Substitutions in an antibody Fv directed at Arabidopsis NERD

The target was zinc finger CCCH domain-containing protein 19 (NERD) from Arabidopsis thaliana.

The target sequence used: SDETMEWASKELLDLVVHMRRGDRSFLPMLEVQTLLLAYIKRYNLRDPRRKSQVICDSRLQNLFGKSHVGHFEMLNLLDSHFLK

The starting antibody Fv: VH: QVQLVESGGGVVQPGRSLRLSCTASGFTFHDYDMHWVRQAPGKGLEWVAAISWDGRNKYYADSVKGRFTISRDNSKNILFLQMDSLRLEDTAVYYCARDDWAQSFDYWGQGTLVTFSS VL: DIQMTQSPSSVSASVGDRVTITCRASQGIRSWLAWYQQKPGKAPKLLIYDASSLQSGVPSRFSGSGSGSDFTLTISSLQPEDFATYYCQQTNTFPATFGGGTKVEHK

Every structure here was computed, and every effect on binding was judged from a prediction of the interface, with nothing measured.

We began with H:Q103→K, which was predicted to impair binding. (H: and L: mark the binder's heavy and light chains, target residues carry no prefix, and each chain is numbered sequentially.) The glutamine, in CDR-H3, had no consistent contact with the target, and with lysine there the Fv could not be placed reliably. The site was rich in arginine and lysine, so charge repulsion was a plausible cause. The starting design remained the parent, meaning the best design so far, on which the next step was built.

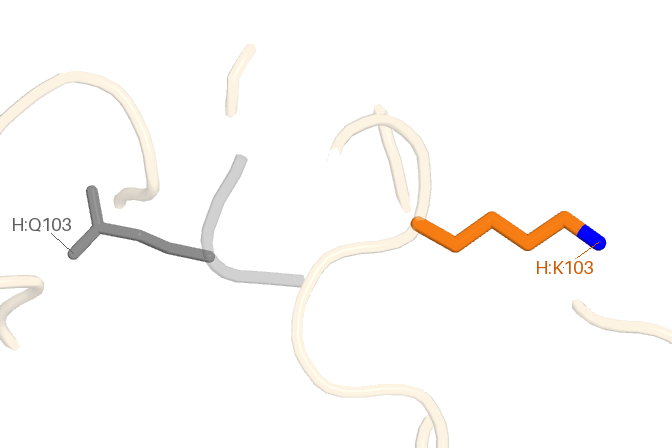
H:Q103→K, with the old side chain in gray overlaid on the new in orange; target residues, blue in other close-ups, were too distant to draw. Here and below, any dashes link polar atoms that lie close in one sampled model; the discussion ignores those that don't recur across predictions.

At the same position, H:Q103→D was predicted to improve binding greatly. Where glutamine had found no partner, aspartate formed a salt bridge with the target's R46. Nearby, H:D100 switched its salt bridge from R46 to K51, H:D31 gained a backbone-to-backbone hydrogen bond with K51, and H:D33 came to rest against S52. The added acid may have satisfied R46 and freed H:D100 for another basic residue, and a preference for negative charge would also fit the lysine result. H:D103 was carried forward in the new parent.

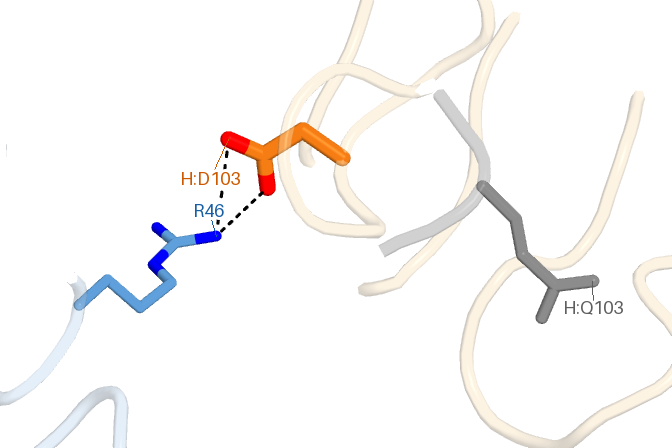
H:Q103→D, with the old and new side chains overlaid near target R46.

The next step, H:W53→H in CDR-H2, lowered predicted affinity. Tryptophan had lain against S52 in a target loop. Histidine kept that contact and added a hydrogen bond to Q53, so the contacts alone did not explain the loss. Perhaps the smaller, more polar ring buried less surface. The parent kept its tryptophan.

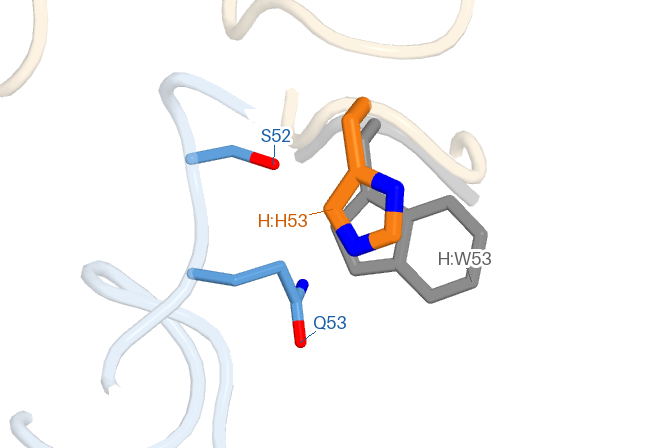
H:W53→H beside target S52 and Q53.

Back in CDR-H3, H:A102→S was predicted to be very harmful. Alanine had only grazed the target's H71, yet the serine variant had no dependable bound arrangement. So faint a contact offered little explanation, although a hydroxyl can be costly if it is buried without a partner or disturbs a loop's shape. Alanine stayed.

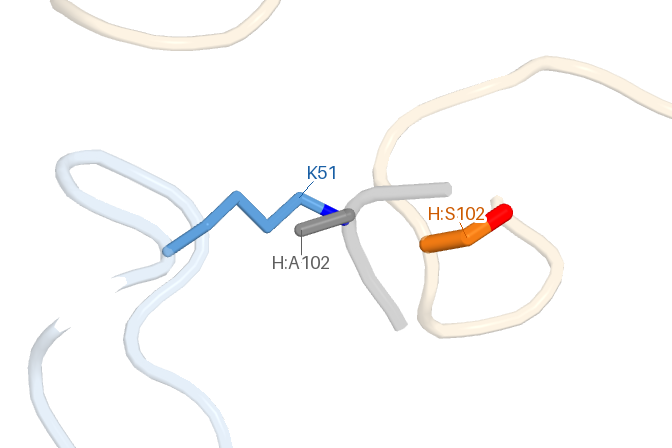
An overlay of H:A102→S, with target K51 drawn.

With H:N57→K in CDR-H2, predicted affinity was far lower. Asparagine had sat against F72, on a target helix, and with lysine the modelled complex became too uncertain to read contacts from. A long, positively charged side chain may have been a poor neighbour for that ring, or for the basic site as a whole. The substitution was dropped.

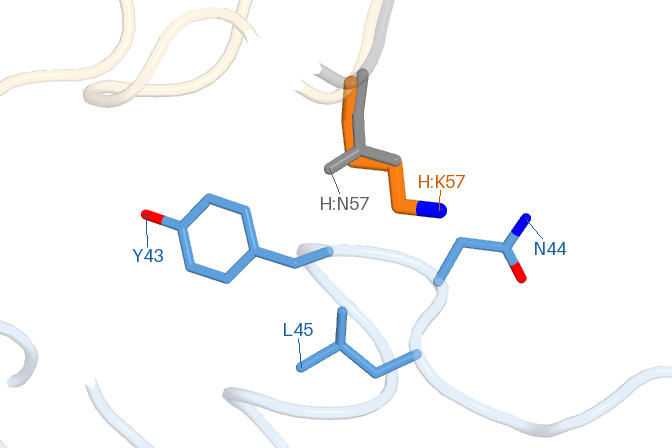
An overlay of H:N57→K, with target Y43, N44 and L45 drawn.

Then came H:W53→F, which was predicted to impair binding. Phenylalanine touched Q53 as well as tryptophan's partner S52, but its ring could offer no hydrogen bond. Elsewhere, H:D33 gained a hydrogen bond to the target's H71, H:H35 met F72, and H:N57 met E73. Against that, the hydrogen bond from H:Y59 to N76 and the salt bridge from L:D50 to K41 disappeared. Those polar losses may have outweighed the gains, and the parent stood.

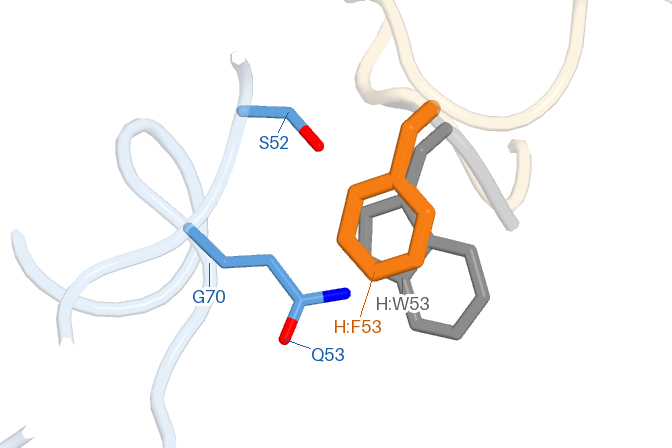
H:W53→F with target S52, Q53 and G70.

H:W53→Y was predicted to improve binding. Tyrosine kept the contact with S52, and it both leaned on Q53 and hydrogen-bonded to it. In the light chain, L:Q27 gained a hydrogen bond to T34 and L:W32 reached R46. Compare the rings tried here: histidine had supplied the hydrogen bond to Q53 and phenylalanine the packing, and each had fallen short of tryptophan. Tyrosine supplied both, which may be why it did better. It joined H:D103 in the parent.

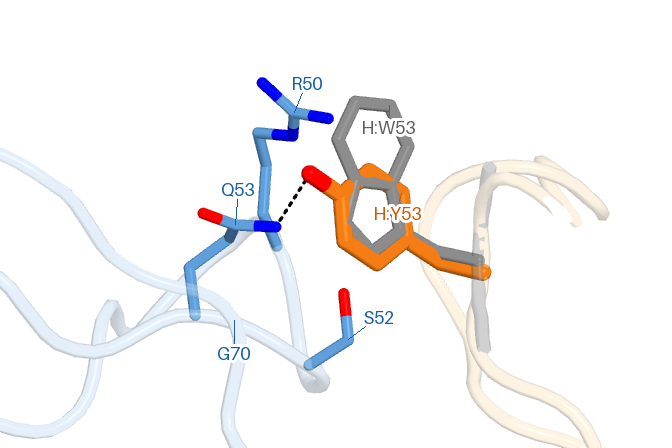
H:W53→Y among target R50, S52, Q53 and G70.

Over in CDR-L3, L:A96→W was predicted to impair binding severely. Alanine had made no lasting contact, whereas tryptophan pressed against the target's H71. New contacts also appeared between H:H35 and F72 and between H:W101 and M74, along with a salt bridge from H:D103 to K41. However, H:D100 lost its salt bridge to K51, and the hydrogen bonds from L:Q27 to T34 and from L:S31 to K41 were gone. The bulky indole seemed to have shifted the interface, buying new contacts at the expense of better ones. It was not kept.

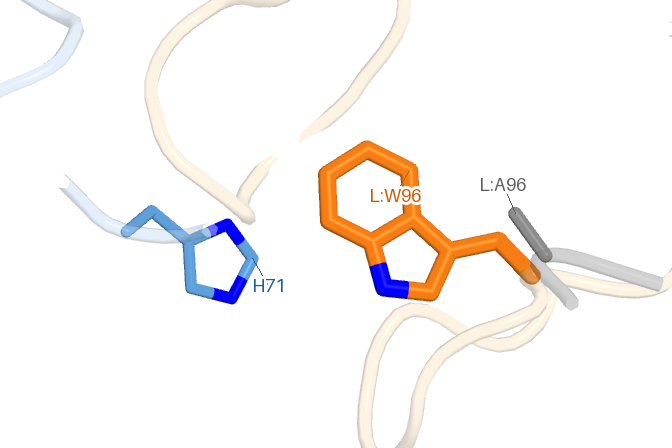
L:A96→W next to target H71.

The following step, L:A96→Q, left predicted affinity about the same. Like alanine, glutamine found no regular partner on the target. L:Q27 traded its hydrogen bond to T34 for a contact with the target's L30, and L:W32 lost touch with R46. There was apparently room for a flexible side chain but no reward for it, so the parent was unchanged.

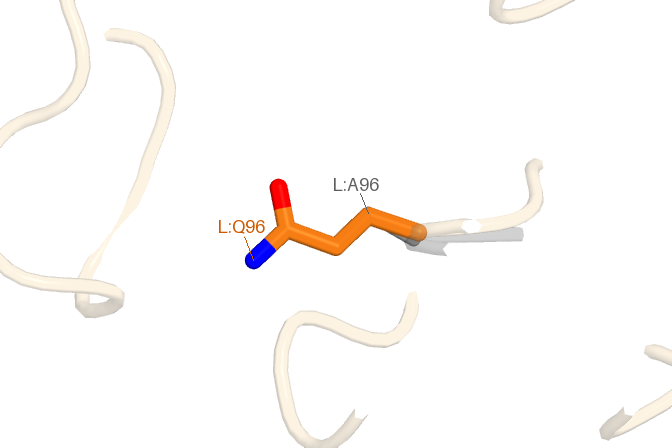
L:A96→Q, with no target residue near enough to draw.

Predicted affinity fell sharply with H:W101→S. This CDR-H3 tryptophan had nestled among the target's helical residues L37, I40 and H71, loop residues R46, K51 and S52, and strand residues Q53 and V54. Its backbone had hydrogen-bonded to R46 and to the backbone of K51, and its side chain to the backbone of Q53. With serine, no convincing complex emerged. Serine was presumably far too small to fill that pocket, and tryptophan was retained.

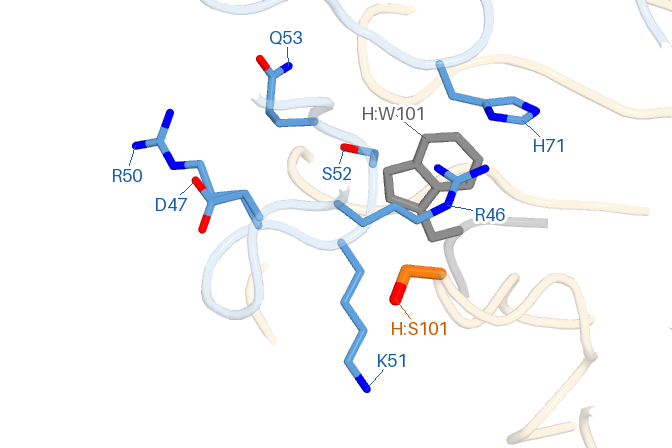
H:W101→S with target R46, D47, R50, K51, S52, Q53 and H71.

In the light chain again, L:A96→Y was predicted to be helpful. Unlike alanine, tyrosine reached the target's H71 and F72, though it only brushed them. L:Q27 moved from T34 to the target's L30, but it had done so with glutamine too, without benefit. These light contacts explained the gain only in part. One reading was that a single aromatic ring filled spare space better than alanine or glutamine, without the crowding of an indole. L:Y96 entered the parent alongside H:Y53 and H:D103.

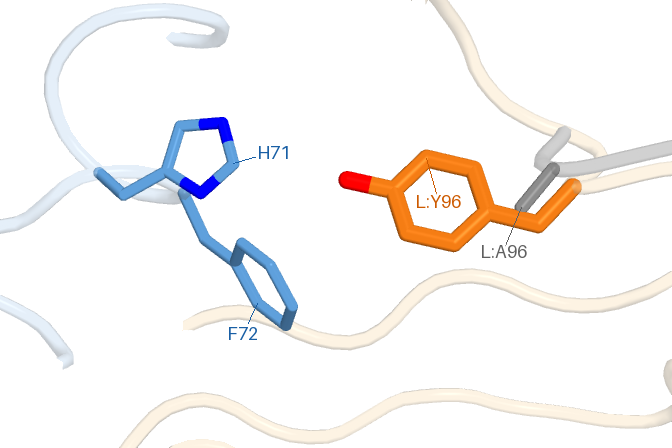
L:A96→Y with target H71 and F72.

H:N57→T was predicted to be harmless, though no real help. By now the asparagine touched both F72 and E73, and threonine kept only F72. Meanwhile, H:D31 shifted its salt bridge from R50 to R49. Set beside the lysine result, this suggested that a compact, uncharged side chain was enough next to F72. The parent kept asparagine.

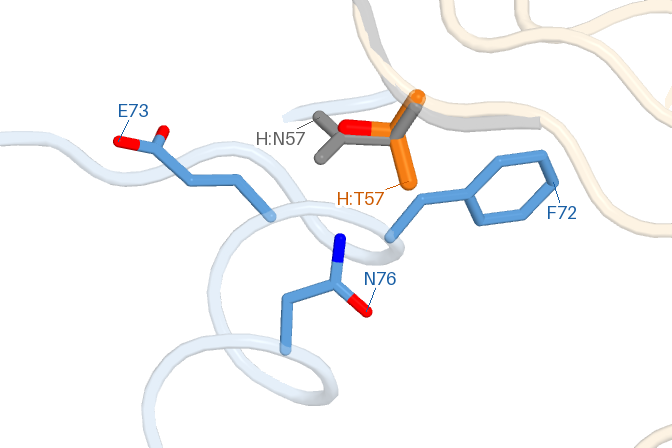
H:N57→T with target F72, E73 and N76.

For H:W101→E, predicted affinity was much lower. Tryptophan had been lodged among L37, I40, R46, V54 and their neighbours, whereas the glutamate variant had no trustworthy placement on the target. An acid might have seemed suited to nearby R46 and K51, but serine and glutamate together implied that this pocket needed a large, mostly nonpolar side chain. Tryptophan stayed.

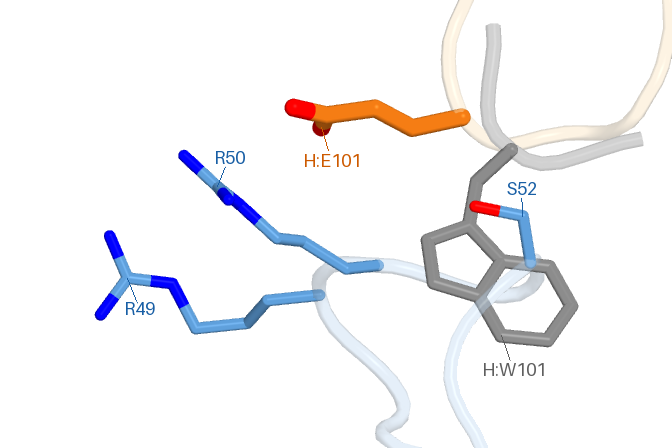
An overlay of H:W101→E, with target R49, R50 and S52 drawn.

In CDR-H2, H:A50→N was predicted to be strongly harmful. Alanine's methyl group had rested against F72, and with asparagine the binding mode was left unresolved. A larger, polar group probably could not be accommodated so close to that ring, and the substitution was set aside.

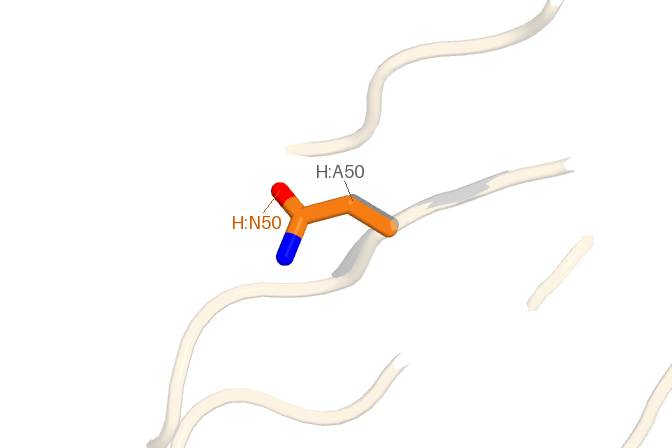
An overlay of H:A50→N, with no target residue within drawing range.

The best design overall therefore carried H:Q103→D, H:W53→Y and L:A96→Y. Its interface was modelled with confidence, and its predicted affinity was far higher than that of the start.

Its sequence: VH: QVQLVESGGGVVQPGRSLRLSCTASGFTFHDYDMHWVRQAPGKGLEWVAAISYDGRNKYYADSVKGRFTISRDNSKNILFLQMDSLRLEDTAVYYCARDDWADSFDYWGQGTLVTFSS VL: DIQMTQSPSSVSASVGDRVTITCRASQGIRSWLAWYQQKPGKAPKLLIYDASSLQSGVPSRFSGSGSGSDFTLTISSLQPEDFATYYCQQTNTFPYTFGGGTKVEHK

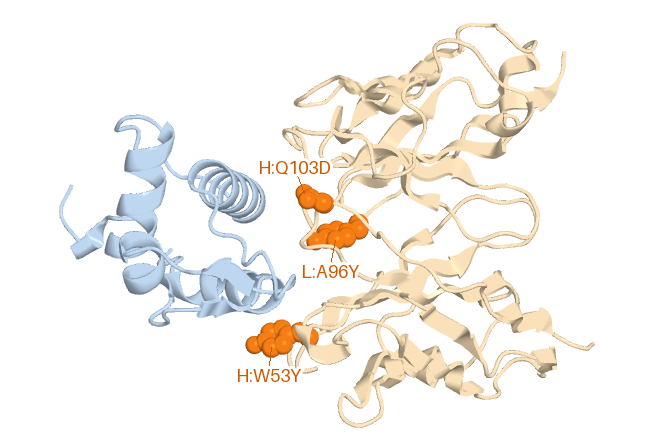
The final complex, with the target in pale blue, the binder in pale orange and the side chains that differed from the start as orange spheres.

So what did this target want from a binder? The predictions favored a tryptophan anchor at H:101, in the pocket lined by L37, I40 and V54. Around it they favored acids facing the target's basic residues: H:D103 with R46, H:D100 with K51, H:D31 with R50 and L:D50 with K41, although only the first of these was tested by substitution. A second patch centred on F72, surrounded by a small H:A50, a compact neutral asparagine or threonine at H:57, and the aromatic H:Y59 and L:F94. Tyrosine was the best residue tried at H:53, where it both packed and hydrogen-bonded, and at L:96, where it made only light contact.

The predictions argued against lysine at H:103 or H:57, polar replacements for the alanines at H:50 and H:102, histidine or phenylalanine at H:53, the bulk of tryptophan at L:96, and a small or acidic residue in place of H:W101.